The target is an ankyrin repeat family protein from Rickettsia.

Target sequence: MDLNLDAEDESDKYNWELYHQFEEIVYKGSDAEIKKILDQFSIQDFLHIPIIYQLISCKKLRLLKFLYKKGIPLTYEEWDGGNALHVACGAGGSLKMVKFLVENNILTNIHKKSEKFGDTPLTLAISYDHHDIVDYFKQKFNITSVTLKDLDVIIDRVKANYRRYYNIKKYYENQSKK

Starting minibinder: MSYLEEVLKEFEEDSREMAKEMRAKGMSEDEMKKILYRDQRNVITELSREGEDKKDIDDLRKKMRSVIEELAS

Backbone model:
């Protein structure tokens, strides 16, 4: 048996040629075209992934469900502790994606901090004005208010965009009147 | 300089500094690419949310890929 133990880098290597094919089509292809490329990925490719996170960012819920049904783990954490729930609450956020992850018990820690900026799924949903996701989290996890501590985490993310910060603050101040 | 040209310049400068740090830590080409392609994804997703033109975003993404491949190689 030719076990190349020094080639654990190769067993950990990501198929970048296949990833580039995927990247070329994920933003513009049909689900069928994307699925054809996804079928070429090994389980190890998915374990080293930006692929799952790109599907989430592009709101490809049907394809993500397809991978989940095939037994592909969706719980992968990036080097900074970020996971699929962070992505689902971020710039490409989608309530349907968040519900899929939470209600199937795939990822439920809405307070998990990433190491670089301390972002959590909750603070990301707030910073990107995903009111539907925030309302869902409040109802599902019995959160009665967004605290000033949560807002402080957001400040560094939005400080160059005063209008976004103001609108977030105004919205949550109005919720306290209800 | 256009907004997207500024985004590309900032991405290249940040990625070059990060690549130096990653090499100093002994990170492999694959590990460097994983990190840099995550940063690309984040930038592209932000621009899409901001409503930038899809053809312009696609062009930028390809230029960012070239930067990543150069820096990680």
């Amino acid at each position: 048996m030719d076990l190349n133990l020094d080639a654990e880098d190769e067993s950990d290597k990501y198929n970048w040629e296949l990833y580039h094919q995927f990247e070329e089509i994920v933003y513009k292809g049909s689900d069928a075209e994307i699925k054809k490329i996804l079928d070429q990925f090994s389980i190890q490719d998915f374990l080293h992934i930006p692929i799952i996170y790109q599907l989430i960012s592009c709101k490809k819920l049907r394809l993500l469900k397809f991978l989940y049904k095939k037994g592909i783990p969706l719980t992968y954490e990036e080097w900074d502790g970020g996971n699929a729930l962070h992505v689902a609450c971020g710039a490409g956020g989608s309530l349907k994606m968040v519900k899929f992850l939470v209600e199937n018990n795939i990822l439920t820690n809405i307070h998990k901090k990433s190491e670089k900026f301390g972002d959590t799924p909750l603070t990301l949903a707030i910073s990107y004005d995903h009111h539907d996701i925030v309302d869902y989290f409040k109802q599902k996890f019995n959160i009665t208010s967004v605290t000033l501590k949560d807002l402080d985490v957001i400040i560094d993310r939005v400080k160059a965009n005063y209008r976004r910060y103001y609108n977030i603050k105004k919205y949550y101040e109005n919720q306290s009147k209800k | 300089m256009s907004y997207l040209e500024e985004v590309l310049k900032e991405f290249e400068e940040d990625s070059r500094e990060m690549a130096k740090e990653m090499r100093a830590k002994g990170m492999s080409e694959d590990e460097m690419k994983k990190i840099l392609y995550r940063d690309q994804r984040n930038v592209i997703t932000e621009l899409s949310r901001e409503g930038e033109d899809k053809k312009d975003i696609d062009d930028l993404r390809k230029k960012m890929r070239s930067v990543i491949e150069e820096l990680a190689s």

Every structure described here, and every rise, fall or lack of change in binding, is a computational estimate rather than a measurement.

## Variant 1: position 38

The first change is R to S at position 38, in the binder's second helix. R38 packs against the target's E78 and W79 and forms salt bridges with E78 and D80.

Computed binding goes down, so the starting sequence remains the working design. S38 hydrogen bonds to E78 and W79, but a short, neutral side chain probably cannot replace arginine's charge and reach in this acidic patch.

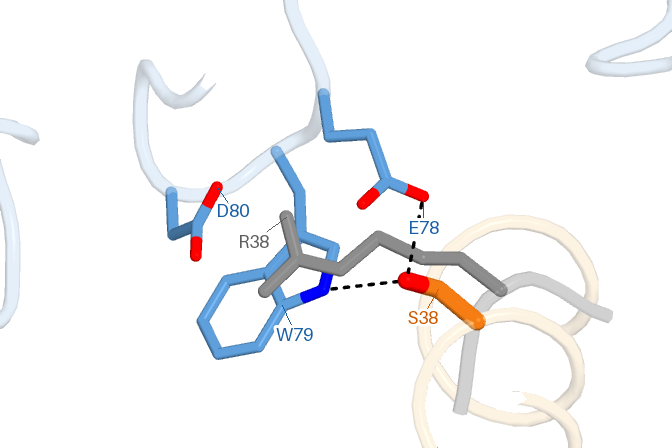
R to S at position 38 beside the target's E78, W79 and D80, with the old side chain gray, the new one orange and target residues blue. In every panel, a dashed line is a polar contact in that particular model; the discussion ignores those that don't recur across predictions.

## Variant 2: position 38

The same arginine, with its salt bridges to the target's E78 and D80, is changed again: R to N at position 38.

The result is a predicted loss, and R38 stays. N38 only packs against E78, the binder shifts, and its E46 comes away from the target's A91. Both neutral replacements give up the salt bridges, suggesting that positive charge matters here.

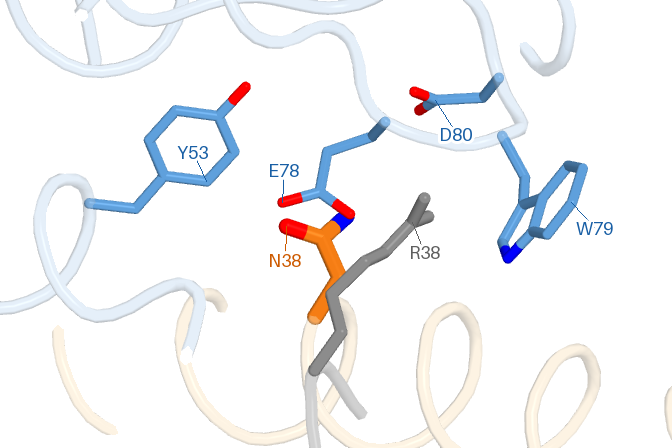
R to N at position 38, with the target's Y53, E78, W79 and D80.

## Variant 3: position 61

In the binder's third helix, the change is R to K at position 61. R61 lies against the target's E23 and Y27 and pairs its charge with E23 and E24.

Computed binding falls, and the change is dropped. K61 keeps only the salt bridge to E23. The binder's K34 and K54 find new packing, but its R38 loses the bridge to the target's E78. Arginine's broad charged tip may engage this spot better than lysine's compact one.

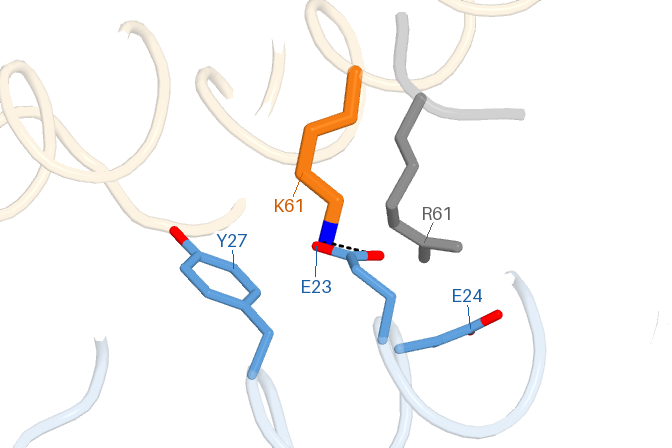
R to K at position 61, with the target's E23, E24 and Y27.

## Variant 4: position 62

One residue along comes K to H at position 62. K62 only grazes the target's E24.

This brings a predicted gain, and H62 enters the working design. The histidine both packs against E24 and hydrogen bonds to it. A shorter, less flexible side chain plausibly holds that contact more steadily than lysine does.

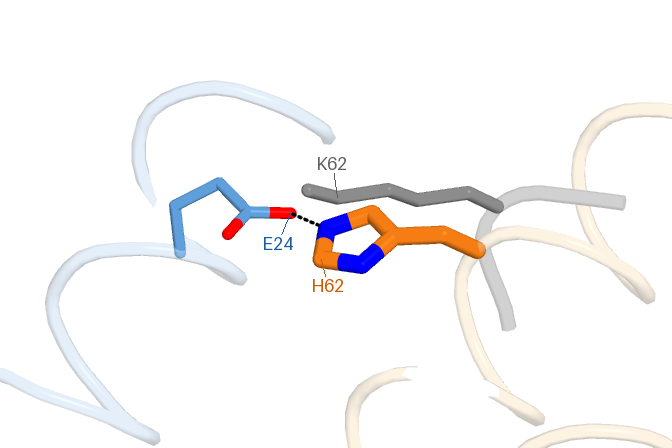
K to H at position 62, beside the target's E24.

## Variant 5: positions 31, 58 and 61

This variant combines E to I at position 31, D to A at position 58 and R to Q at position 61. E31 has no steady target contact, D58 sits near the like-charged target residue E24, and R61 bridges to E23 and E24 while packing on Y27.

Computed binding drops sharply, and none of the changes is kept. I31 and A58 merely brush the target, while Q61 hydrogen bonds to E23 and still meets Y27. The binder shifts, its R38 loses the bridge to E78, and its E46 and R49 stop packing on the target's Y128. Removing the charge at 61 is a plausible cause, but the changes cannot be separated.

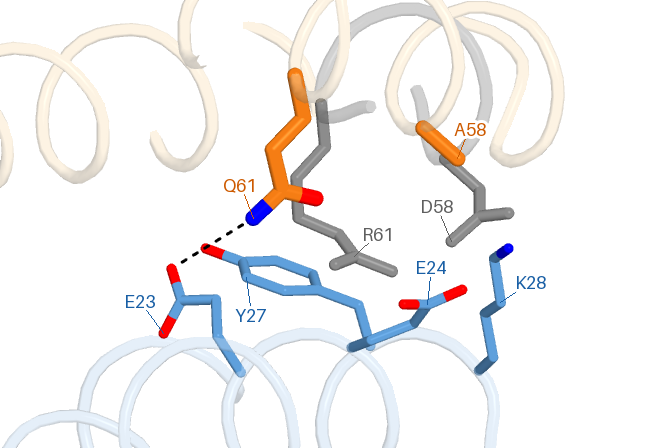
R to Q at position 61 and D to A at position 58, with the target's E23, E24, Y27 and K28.

## Variant 6: positions 33, 41 and 47

The second helix receives K to E at position 33, R to E at position 41 and L to F at position 47. K33 rests on the target's W16. R41 packs against Y53 and Q54 and forms a salt bridge with E78, while L47 makes no lasting target contact.

The predicted loss is large, and the working design stands. The variant cannot be placed on the target with confidence, so its contacts are unknown. Reversing charges on a helix facing acidic residues could cause repulsion, though no single change can be blamed.

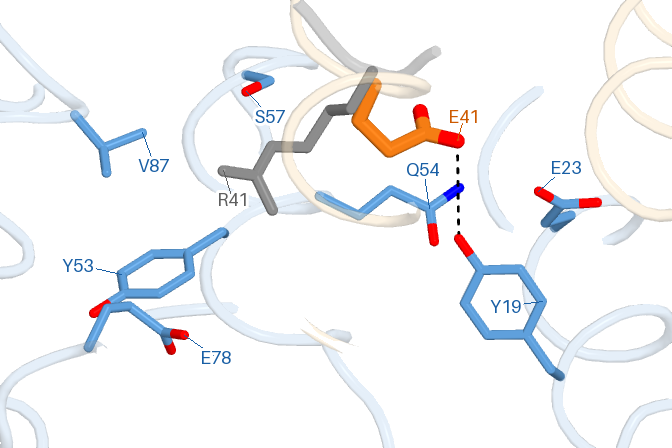
R to E at position 41, with target residues including Y53, Q54 and E78.

## Variant 7: position 45

Next is T to Y at position 45, where the binder's small threonine sits against the target's A91.

Computed binding goes down steeply, so T45 remains. Y45 reaches the target's S57, C58 and G92, but the binder moves and its I44 loses contact with the target's Y27. The ring is probably too bulky to fit without disturbing its neighbors.

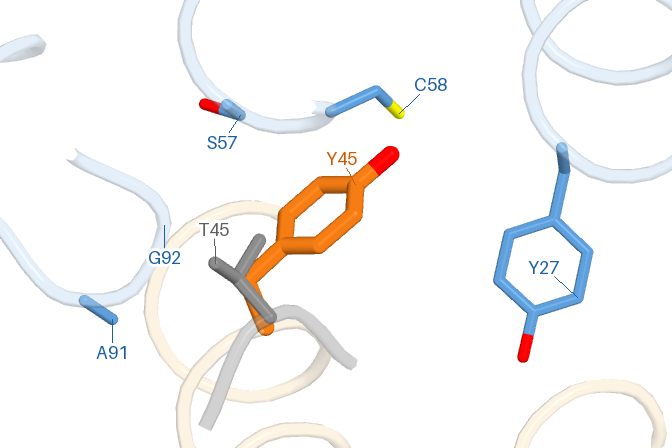
T to Y at position 45, with the target's Y27, S57, C58, A91 and G92.

## Variant 8: position 46

The change E to D at position 46 shortens the side chain by one carbon. E46 packs against the target's Y128 and hydrogen bonds to it.

A large predicted loss follows, and E46 is retained. D46 keeps the hydrogen bond but not the packing, and the binder shifts. Glutamate's extra length likely allows both interactions at once.

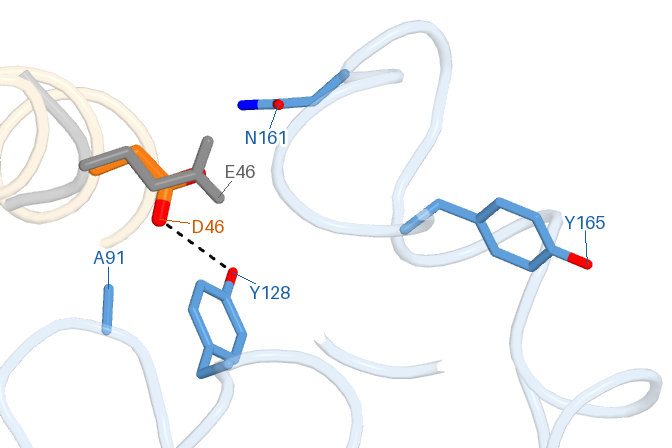
E to D at position 46, with the target's A91, Y128, N161 and Y165.

## Variant 9: position 41

Here the change is R to L at position 41. The arginine lies against the target's Y53 and Q54, with a salt bridge to E78.

Computed binding goes up, and L41 joins the working design. The salt bridge is gone, but leucine packs against Y53, Q54 and also S57. As the binder shifts, its R38 gains contact with the target's Y53, and its K34 trades the target's Y14 for H48. This site appears to value a compact nonpolar fit over charge pairing.

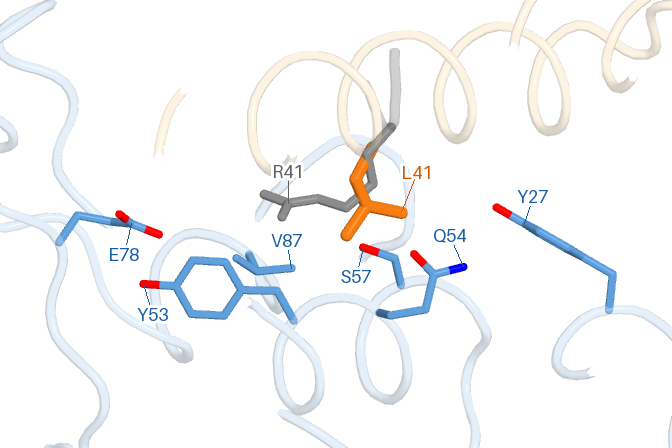
R to L at position 41, with target residues including Y53, Q54, S57 and E78.

## Variant 10: position 37

A turn earlier in the helix comes Y to E at position 37. The binder's tyrosine packs against the target's W16 and H20.

The variant shows a large predicted loss and is set aside. No reliable bound arrangement emerges. Glutamate presumably cannot supply the broad, flat surface that tyrosine offers these rings.

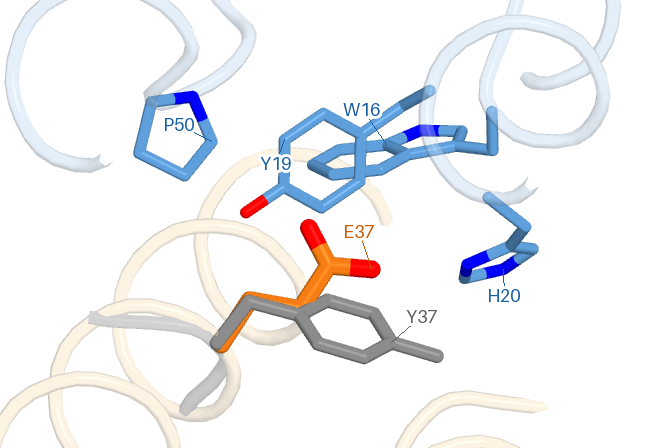
Y to E at position 37, laid onto the earlier design's pose, with the target's W16, Y19, H20 and P50.

## Variant 11: positions 34, 49 and 55

The changes are K to S at position 34, R to Y at position 49 and K to D at position 55. K34 packs on the target's H48 and Y76. R49 lies against A91 and Y128 and hydrogen bonds to the Y128 backbone. K55 has no steady partner on the target.

Together they give a predicted gain, and all are carried forward. S34 hydrogen bonds to the backbone of H48, Y49 preserves the arginine's contacts, and D55 stays clear of the target. The binder's Y37 picks up the target's P50, although R38 loses its bridge to D80 and E46 its contact with A91. The new backbone bond or the aromatic ring may help, but neither is tested alone.

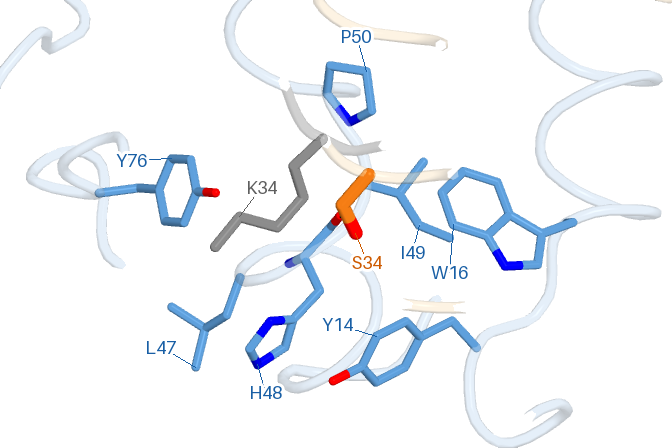
K to S at position 34, with target residues including H48, P50 and Y76.

## Variant 12: position 35

The change I to V at position 35 trims a binder side chain that packs against the target's W79.

Computed binding is about level, and the working design keeps I35. V35 only brushes W79, which suggests that close packing here contributes little.

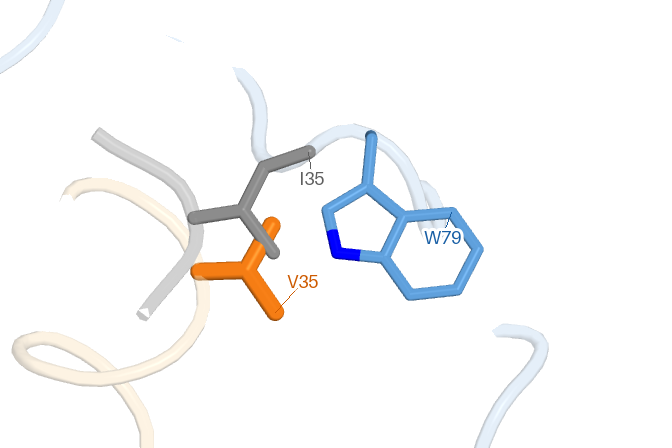
I to V at position 35, beside the target's W79.

## Variant 13: position 61

This variant makes R to L at position 61. In the current working design, R61 forms a salt bridge with the target's E24.

Computed binding falls a long way, so the arginine stays. L61 packs against the target's E23 but offers no charge to this acidic patch. The results with lysine, glutamine and leucine are all consistent with a need for arginine's combination of charge and shape.

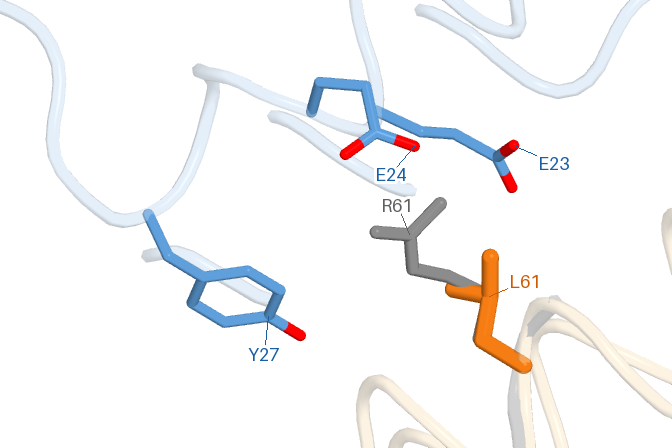
R to L at position 61, with the target's E23, E24 and Y27.

## Variant 14: positions 40, 54 and 71

Q to R at position 40 is combined with K to P at position 54 and L to A at position 71. Q40 lightly touches the target's E23, and the other two have no steady target contact.

The predicted effect is neutral, and the changes are not adopted. R40 forms a salt bridge with E23, while P54 and A71 remain out of contact. The binder's R65 exchanges its bridge to E23 for one to the target's E17, and its Y37 loses packing on Y19 and a hydrogen bond to H20. These gains and losses may cancel.

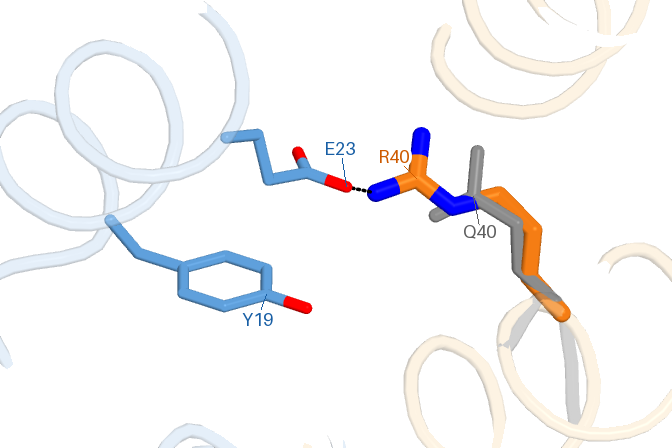
Q to R at position 40, with the target's Y19 and E23.

## Variant 15: position 33

The change is K to L at position 33, where the binder's lysine lies against the target's W16.

This yields a predicted loss, and K33 is kept. L33 also packs on W16, so the contacts do not explain the result. Lysine's positive charge may suit the aromatic ring or the acidic surroundings.

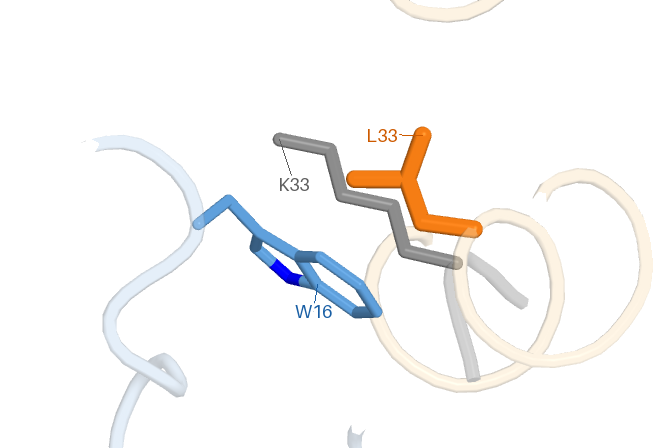
K to L at position 33, beside the target's W16.

## Variant 16: position 65

In the third helix, the change is R to Y at position 65. R65 packs against and hydrogen bonds to the target's H20, and forms salt bridges with E23 and E24.

Computed binding goes down markedly, leaving the working design as it is. Y65 retains only the packing on H20. The binder's R38 regains its bridge to the target's D80, but that apparently cannot offset the lost polar network.

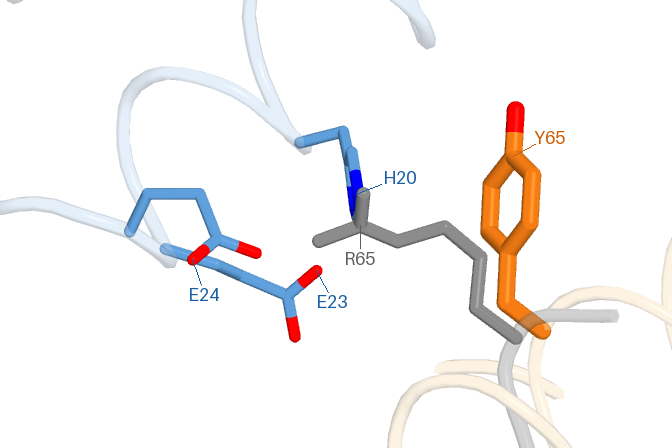
R to Y at position 65, with the target's H20, E23 and E24.

## Variant 17: positions 2, 28 and 35

S to T at position 2 and S to T at position 28 accompany I to V at position 35. Both serines sit in binder loops without steady target contact, and I35 rests on the target's W79.

Computed binding is essentially unchanged, and nothing is carried forward. T2 grazes the target's Y172, T28 stays away, and V35 packs on W79. These conservative changes seem to leave the important contacts alone.

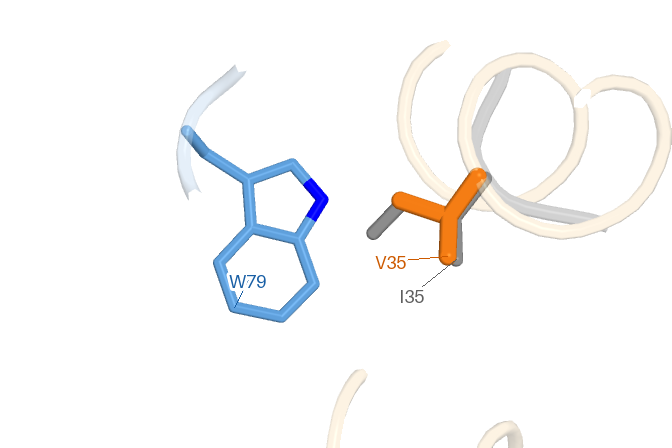
I to V at position 35, next to the target's W79.

## What the target favors

The best design overall is variant 11: MSYLEEVLKEFEEDSREMAKEMRAKGMSEDEMKSILYRDQLNVITELSYEGEDKDDIDDLRHKMRSVIEELAS

It differs from the start by S34, L41, Y49, D55 and H62. Its computed binding is far higher, and its interface is predicted with confidence.

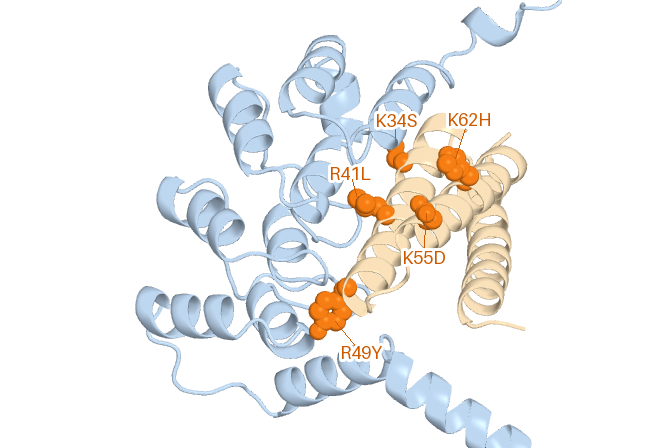
The whole final complex, with the target pale blue, the binder pale orange and side chains that differ from the start as orange spheres.

Along the binder's second helix, the predictions favor the aromatic Y37 against the target's W16, Y19, H20 and P50, with K33 also on W16. They favor a positive R38 by the target's E78, a nonpolar L41 against Y53 and Q54, a small T45 at A91, and the full length of E46 at Y128. The binder's S34 and Y49 hydrogen bond to the target backbone, though their benefit is seen only in a combined variant. Position 35 accepts isoleucine or valine.

On the third helix, the predictions favor R61, H62 and R65 facing the target's acidic patch around E23 and E24. They argue against replacing the arginines at binder positions 38, 61 or 65, putting leucine at 33 or an acid at 37, adding bulk at 45, or shortening 46. A salt bridge alone is no guarantee of better predicted binding, as position 41 does better with a leucine that simply packs.